# Reviewing a minibinder against an Xre/MbcA/ParS-like antitoxin domain

The target was an antitoxin Xre/MbcA/ParS-like toxin-binding domain-containing protein from the Terrabacteria group, possibly one domain of the full protein.

Target sequence: MTATLDRAVEATEIVDALKPFGLTQLDIAAATQVSDRAVRGWRTGAIRPDRYDRLAQLRDLVLLLSDSLTARGVGQWLHAKNRLLDGERPIDLLAKEGYEEVRRAAESFIDGSYV

Starting minibinder, 70 residues: QKPALDLKDPAIVEEAVKGLSKAQGISEEEARKLVKMFGEEAEKAEYGFKTMKAYLAYLNLEYAFYLAQQ

Here is the predicted structure of the unmutated complex.
């Protein structure tokens, strides 16, 4: 039985629970700054704590958005150019150490803060 | 879990038009054209919103991007 995202703890559970939100394995690899092969390897091997922290940050961001958006909506938000991020896509910033900036943009979106 | 808003629902459209008009200081006539355009784009992308607040936030962000391209 696949864990829901809010109950996912193990790396593989988190990866599997993120897929319905329109996040590919490549997206997850990029956001956690590892190779696609490394993501597959988490199913049978250990994950480094610092990579797990990034994966948990991605989970938390998706959970935050999911209160306001459908699963598809979350995926679209992450992949769309965003004016609050100077026209960057959130998913691209996550790959570049941009979690805090993306998190703030998501919070502003949810709060209804307009520019 | 929660159902997505029906972006074609006249009540949702009217609330979106008034909200965008008020937030951006544009006429309701102009806002209506933009809500139609952005709403259609959101539906094509399967961009689902569970709350009116999220839809308005989306519309306001799309408007800001739209202005940058003028």
């Amino acid at each position: 039985m696949t864990a829901t995202l809010d109950r996912a703890v193990e790396a593989t559970e988190i990866v599997d629970a993120l897929k319905p939100f329109g996040l590919t394995q490549l997206d997850i690899a990029a956001a956690t700054q590892v190779s696609d092969r490394a993501v597959r390897g988490w199913r049978t091997g250990a994950i480094r704590p610092d990579r797990y922290d990034r994966l948990a940050q991605l989970r938390d961001l998706v959970l935050l958005l999911s209160d306001s958006l459908t699963a598809r909506g979350v995926g679209q938000w992450l992949h769309a150019k965003n004016r609050l991020l100077d026209g960057e896509r959130p998913i691209d910033l996550l790959a570049k150490e941009g979690y805090e900036e993306v998190r703030r943009a998501a919070e502003s979106f949810i709060d209804g803060s307009y520019v | 879990q929660k159902p997505a808003l029906d972006l074609k629902d006249p009540a949702i459209v009217e609330e979106a038009v008034k909200g965008l008009s008020k937030a951006q200081g544009i006429s309701e006539e102009e806002a209506r054209k933009l809500v139609k355009m952005f709403g259609e784009e959101a539906e094509k992308a399967e961009y689902g919103f569970k709350t009116m607040k999220a839809y308005l936030a989306y519309l306001n962000l799309e408007y800001a991007f739209y202005l940058a391209q003028q």

The site took in three stretches of the target: Ser66 to Trp77, Ala80 to Arg83, and Ser108 to the C-terminal Val115. The binder met the first mainly with the loop between its second and third helices, and the other two with its third helix. All structures and binding effects described here were computed, and none was measured. Each round made one edit to the template, meaning the best design up to that point, and was judged against it.

## Round 1: Ala68

Changing the binder's alanine 68 to valine was predicted to be neutral. The alanine, late in the third helix, had no stable contact with the target, so there was presumably little to lose. The variant could not be placed on the target with confidence, leaving the valine's contacts uncertain. The starting design remained the template.

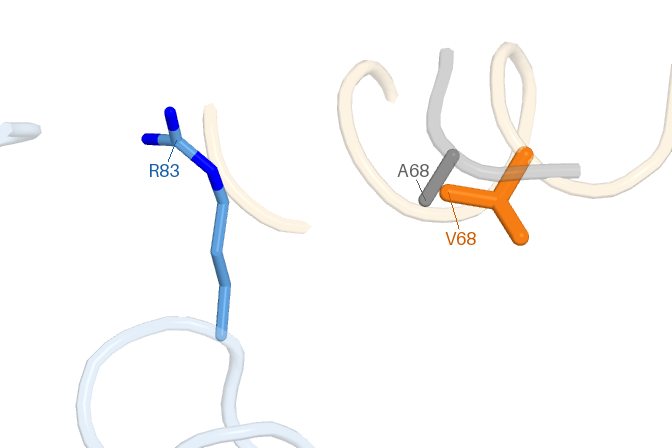
Alanine 68 to valine near the target's Arg83, with the old side chain in gray, the new one in orange and target residues in blue. Throughout, dashed lines are the polar contacts of just the one model drawn; the text counts only contacts that most of the models share.

## Round 2: Tyr47

With tyrosine 47 changed to aspartate, the binder came out behind in the prediction. This loop tyrosine had rested against the target's Gly73, Gln76 and Trp77, whereas the variant had no reliable pose. A short, charged side chain probably could not cover that surface as an aromatic ring did. Tyrosine stayed.

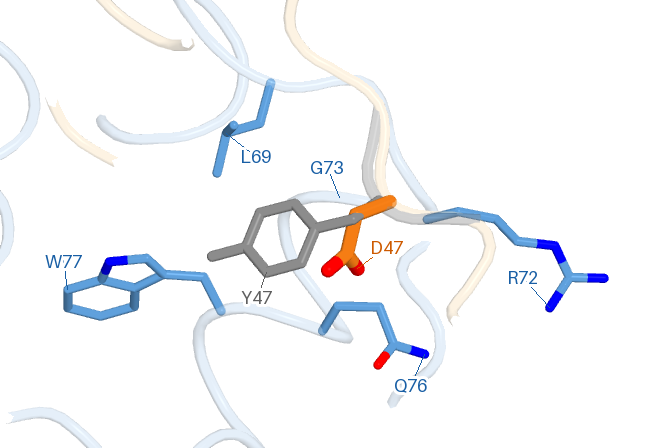
Tyrosine 47 to aspartate, laid onto the earlier design's pose, with the target's Arg72, Gly73, Gln76 and Trp77.

## Round 3: Ala54

The edit of alanine 54 to phenylalanine was predicted to be deleterious. From the binder's third helix, the alanine's methyl group had fitted against the target's Ser68 and Phe109. No trustworthy pose emerged for the variant, but a ring may simply have been too large for that space. The edit was dropped.

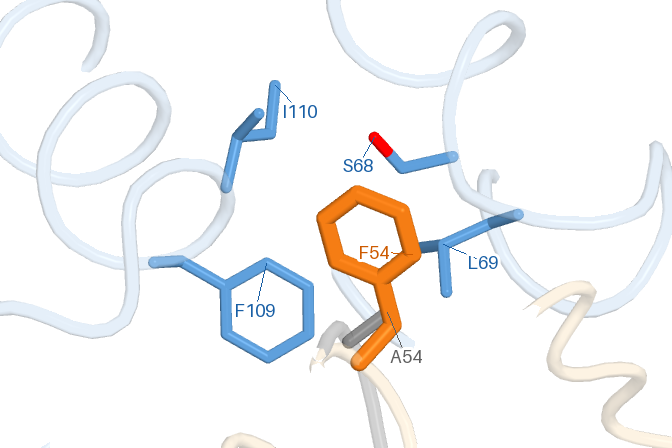
Alanine 54 to phenylalanine among the target's Ser68, Leu69, Phe109 and Ile110.

## Round 4: Ala68

Alanine 68 to lysine left predicted binding about where it was. The alanine had made no lasting contact, and the lysine brought a positive charge close to the target's Arg83. Like charges repel, but a flexible side chain at the rim can turn toward water, which may explain the tolerance. Alanine was retained.

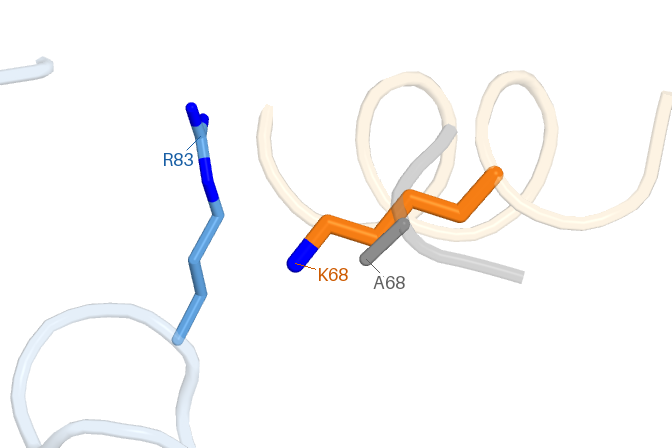
Alanine 68 to lysine beside the target's Arg83.

## Round 5: Tyr47

Tyrosine 47 to tryptophan gave a far better predicted binder. Like the tyrosine, the new ring lay against the target's Gln76 and Trp77, but it exchanged the contact with Gly73 for one with Leu69. Elsewhere, the binder's Phe65 began to pack against the target's Arg83. The broader indole plausibly covered more nonpolar surface and helped seat the binder. This variant became the template.

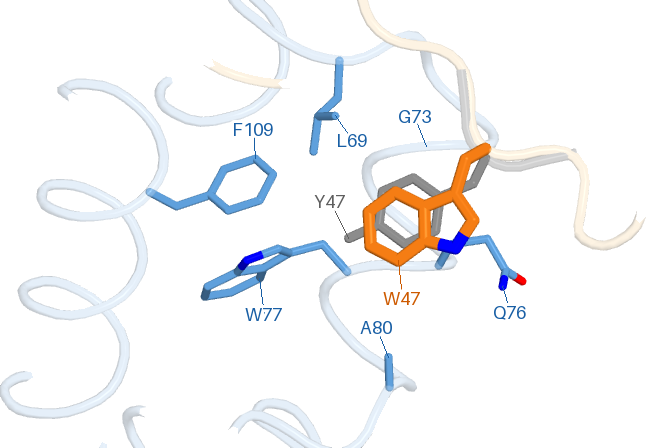
Tyrosine 47 to tryptophan with the target's Leu69, Gly73, Gln76 and Trp77.

## Round 6: Tyr58

The design with tyrosine 58 changed to leucine came out far behind in the prediction. Both side chains, in the binder's third helix, only grazed the target's Phe109, so the contacts did not explain the loss. The tyrosine may have supported the binder's own fold, and it was kept.

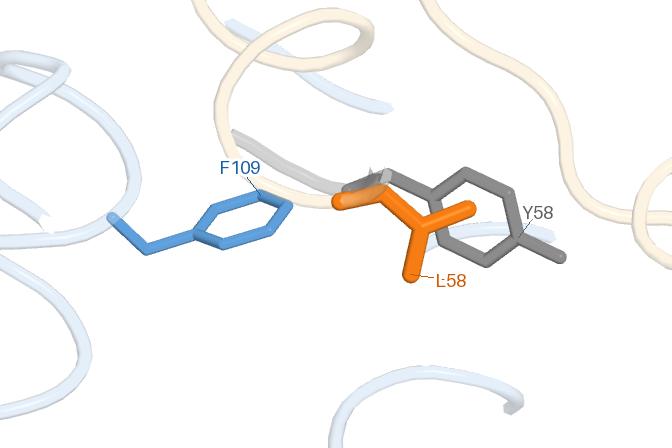
Tyrosine 58 to leucine near the target's Phe109.

## Round 7: Glu46

Glutamate 46 to asparagine made no appreciable difference to the prediction. In the binder's loop, the glutamate had packed against the target's Arg72 and formed a salt bridge with it. The shorter, uncharged asparagine merely brushed Arg72, Gly73 and Gln76. The bridge therefore seemed dispensable, as charge pairs exposed to water often are. The template kept its glutamate.

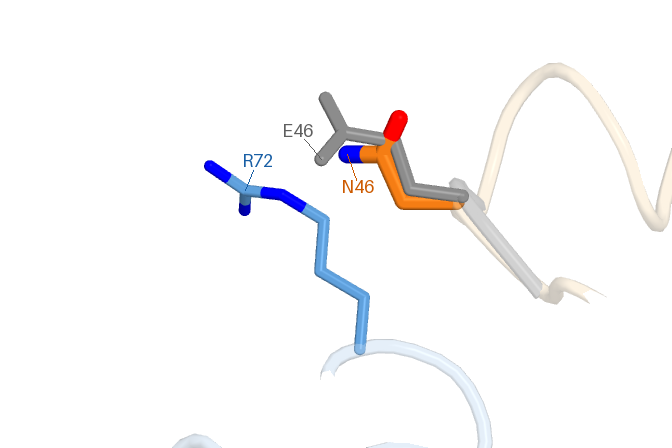
Glutamate 46 to asparagine beside the target's Arg72.

## Round 8: Gly48

Glycine 48 to alanine was predicted to be strongly deleterious. The binder's loop glycine had formed a backbone-to-backbone hydrogen bond with the target's Thr70, and the alanine variant could not be docked reliably. Glycine allows close approach and backbone angles that other residues disfavor, and even a methyl group may have interfered with either. Glycine stayed.

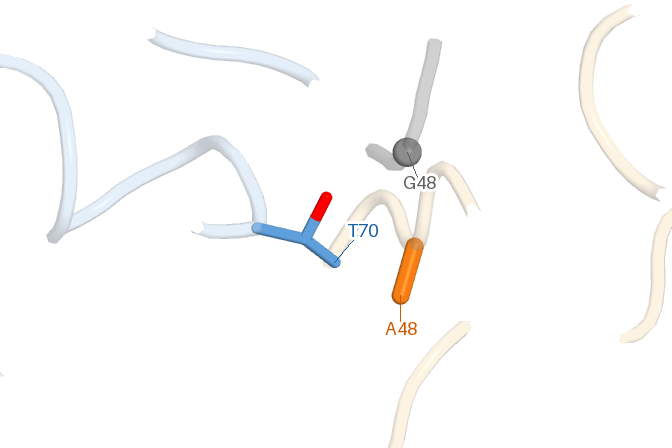
Glycine 48 to alanine next to the target's Thr70.

## Round 9: Ala57

Changing alanine 57 to serine put the binder ahead in the prediction. The alanine, in the third helix, had touched the target's Phe109 and Tyr114. Serine kept the packing on Phe109 and added a hydrogen bond to that residue's backbone. Nearby, the binder's Thr51, Lys53 and Tyr58 gained contacts with the target's Ser68, Asp111 and Phe109, respectively. A hydroxyl apparently supplied a polar anchor with little added bulk, drawing the helix in. Ser57 joined Trp47 in the template.

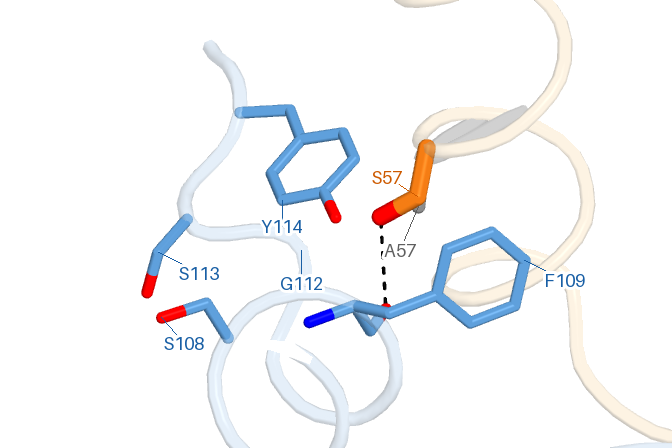
Alanine 57 to serine with the target's Phe109, Gly112 and Tyr114.

## Round 10: Trp47

Reversing the earlier edit, tryptophan 47 to tyrosine, was predicted to be neutral. The tyrosine matched the tryptophan's contacts with the target's Leu69, Gln76 and Trp77 and also reached Gly73. The binder's Gly48 gained a further hydrogen bond from its backbone to the target's Thr70.

The large advantage of tryptophan in round 5 thus depended on its setting. With Ser57 present, the binder may have been seated well enough for either ring to reach Leu69. Tryptophan was carried forward.

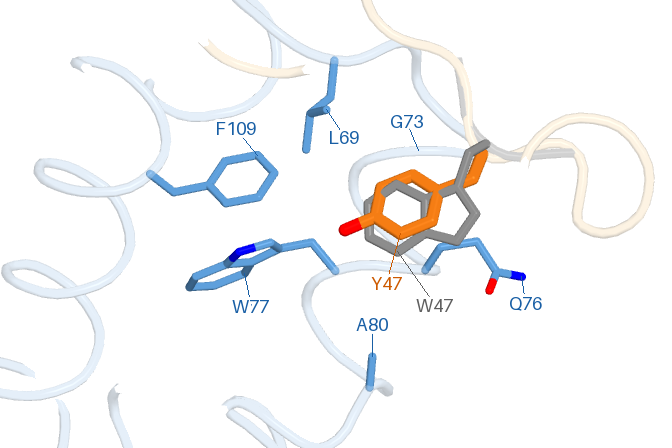
Tryptophan 47 to tyrosine with the target's Leu69, Gly73, Gln76 and Trp77.

## Round 11: Ala64

Alanine 64 to glutamine came out level with the template in the prediction. The alanine, in the binder's third helix, had packed against the target's Arg83, while the longer glutamine hardly touched it. This contact appeared to contribute little, and the edit was not adopted.

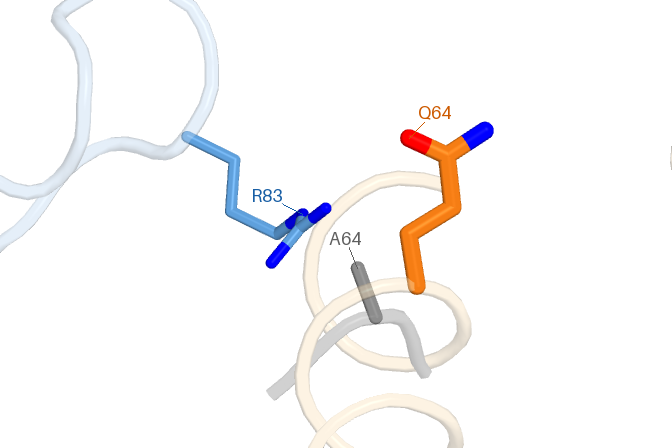
Alanine 64 to glutamine beside the target's Arg83.

## Round 12: Ala45

Predicted binding was essentially unchanged by alanine 45 to serine. At the end of the binder's second helix, both residues hydrogen-bonded to the target's Gln76 through their backbone, which probably made the side chain unimportant. The binder's Gly48 again picked up an extra bond to the target's Thr70, without evident benefit. Alanine remained.

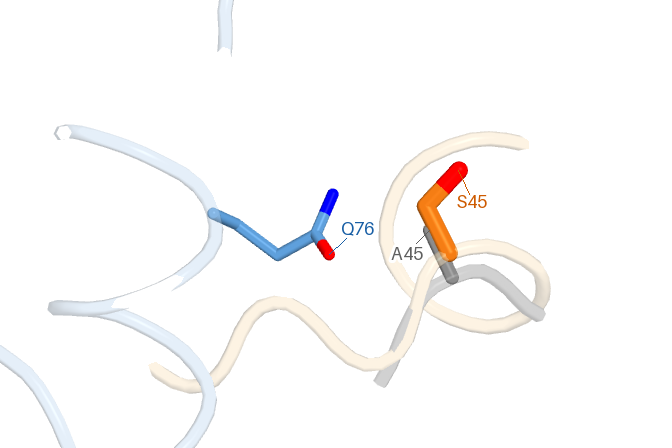
Alanine 45 to serine near the target's Gln76.

## Round 13: Leu61

Leucine 61 to glutamine was predicted to be beneficial. From the binder's third helix, the leucine had packed against the target's Phe109 and Tyr114. Glutamine kept Tyr114, left Phe109 and lay along Asn82 and Arg83, hydrogen-bonding to the backbone of Arg83. The gain could have come from these new contacts or from removing a branched, nonpolar side chain beside a polar loop. The template now carried Trp47, Ser57 and Gln61.

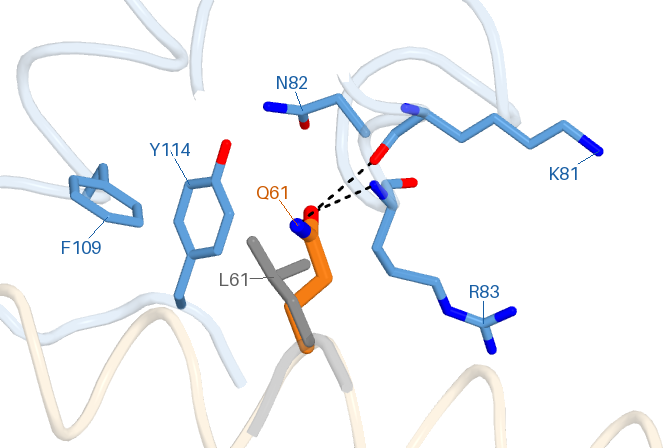
Leucine 61 to glutamine with the target's Asn82, Arg83, Phe109 and Tyr114.

## Round 14: Gln24

Glutamine 24 to phenylalanine yielded neither a better nor a poorer predicted binder. The glutamine, in the first helix, had only skimmed the target's Val115, and the ring found no consistent partner. The binder's Gln1 gained a hydrogen bond to the target's Thr2, while its Lys2 lost one to the backbone of the target's Asp67. These changes all seemed peripheral, and the template stood.

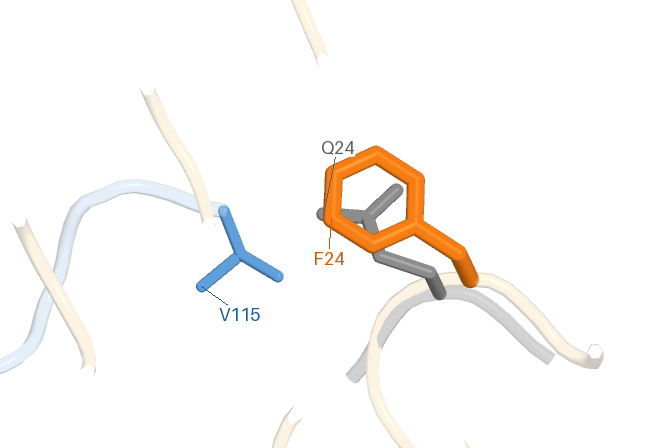
Glutamine 24 to phenylalanine near the target's Val115.

## Round 15: Ser57

Serine 57 to proline produced a much poorer predicted binder. Proline touched the target's Gly112 and Tyr114 but lost both the packing and the hydrogen bond that serine had made with Phe109. The binder's Thr51 and Lys53 also parted from the target's Ser68 and Gly112, respectively. Proline has neither a hydroxyl nor a backbone NH, so it probably distorted the third helix as well as removing the anchor. Serine was retained.

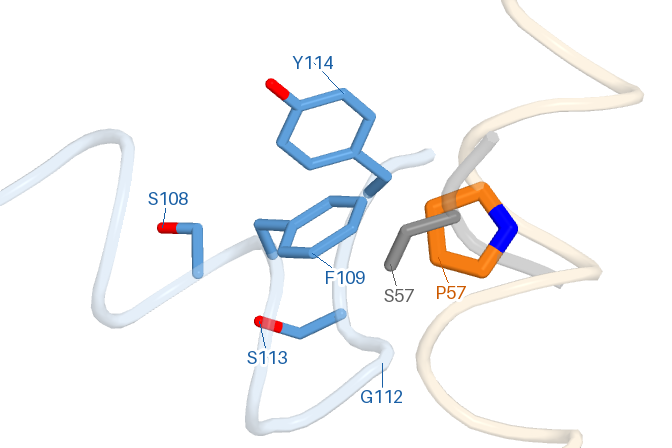
Serine 57 to proline with the target's Phe109, Gly112 and Tyr114.

## Round 16: Gln61

The edit of glutamine 61 to glycine was predicted to be neutral. Glycine gave up the packing on the target's Asn82 and Arg83 and the hydrogen bond to Arg83, keeping only a faint touch on Tyr114. The binder's Thr51 and Lys53 lost the same contacts as in round 15.

The glutamine's interactions therefore looked dispensable. The gain in round 13 may have owed more to removing leucine, although glycine and leucine were never compared directly. Glutamine stayed in the template.

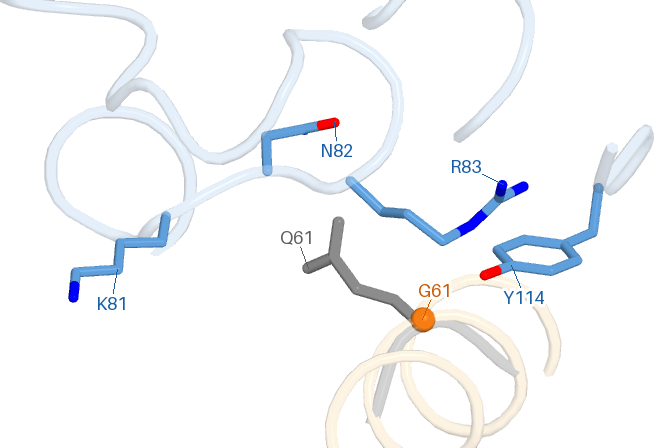
Glutamine 61 to glycine with the target's Asn82, Arg83 and Tyr114.

## Round 17: Lys50

Lysine 50 to tyrosine finished about even in the prediction. In the binder's loop, tyrosine preserved the backbone-to-backbone hydrogen bond with the target's Ser68 and the packing against Ser68, Leu69 and Thr70. Only the lysine's bond to the backbone of Ser66 disappeared. Backbone pairing and surface coverage seemed to matter more here than charge. The edit was set aside.

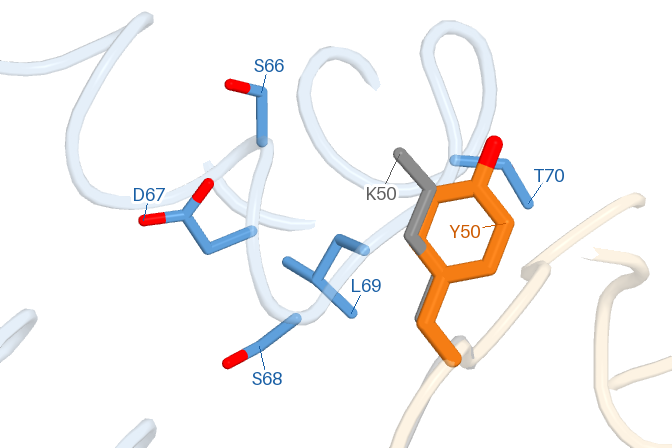
Lysine 50 to tyrosine along the target's Ser66, Ser68, Leu69 and Thr70.

## Round 18: Gly48

With glycine 48 changed to serine, the binder fell far behind in the prediction. Serine kept the glycine's backbone hydrogen bonds to the target's Thr70 and added both packing and another hydrogen bond there, while the binder's Lys53 lost contact with the target's Gly112. The richer contacts at Thr70 did not explain the result. Taken with the alanine in round 8, it suggested that even a small side chain strained or crowded this loop. Glycine was kept.

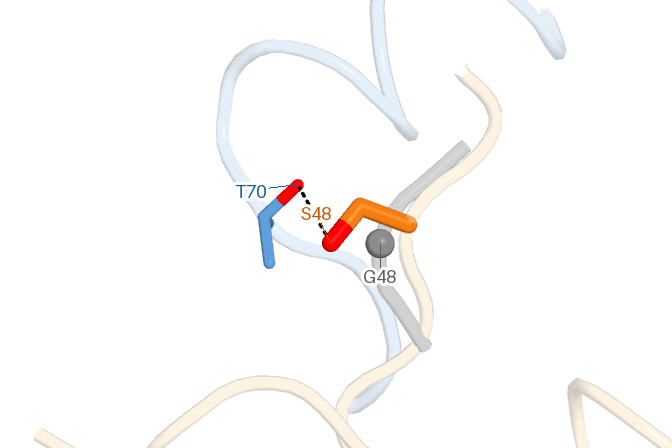
Glycine 48 to serine against the target's Thr70.

## The resulting design

The best design overall was the template from round 13: QKPALDLKDPAIVEEAVKGLSKAQGISEEEARKLVKMFGEEAEKAEWGFKTMKAYLSYLNQEYAFYLAQQ

It carried three edits: tyrosine 47 to tryptophan, alanine 57 to serine and leucine 61 to glutamine. It was a far better predicted binder than the starting design, and its interface was modelled with confidence.

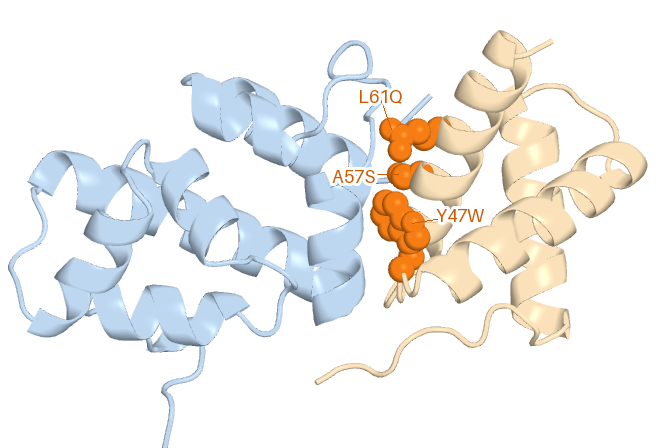
The whole final complex, with the target in pale blue, the binder in pale orange and the side chains that differ from the start as orange spheres.

## What the predictions favored against this target

The predictions favored a binder loop whose backbone paired with the target's Ser68 and Thr70, through binder positions 50 and 48. Position 48 needed glycine, while 50 accepted lysine or tyrosine. Position 47 called for a large aromatic ring over the target's Leu69, Gln76 and Trp77, with tryptophan the safer choice and tyrosine comparable once Ser57 was present.

In the binder's third helix, the predictions favored small residues facing the target's Phe109: alanine at 54, and serine at 57 to bond with the target's backbone. Tyr58 was worth preserving despite its light contact. Position 61 did better with glutamine than leucine, though glycine served about as well as glutamine. Binder positions 24, 45, 46, 64 and 68 tolerated the edits tried but gained nothing.

The changes to avoid, according to the predictions, were aspartate at 47, even a small side chain at 48, a bulky ring at 54, proline at 57 and leucine at 58.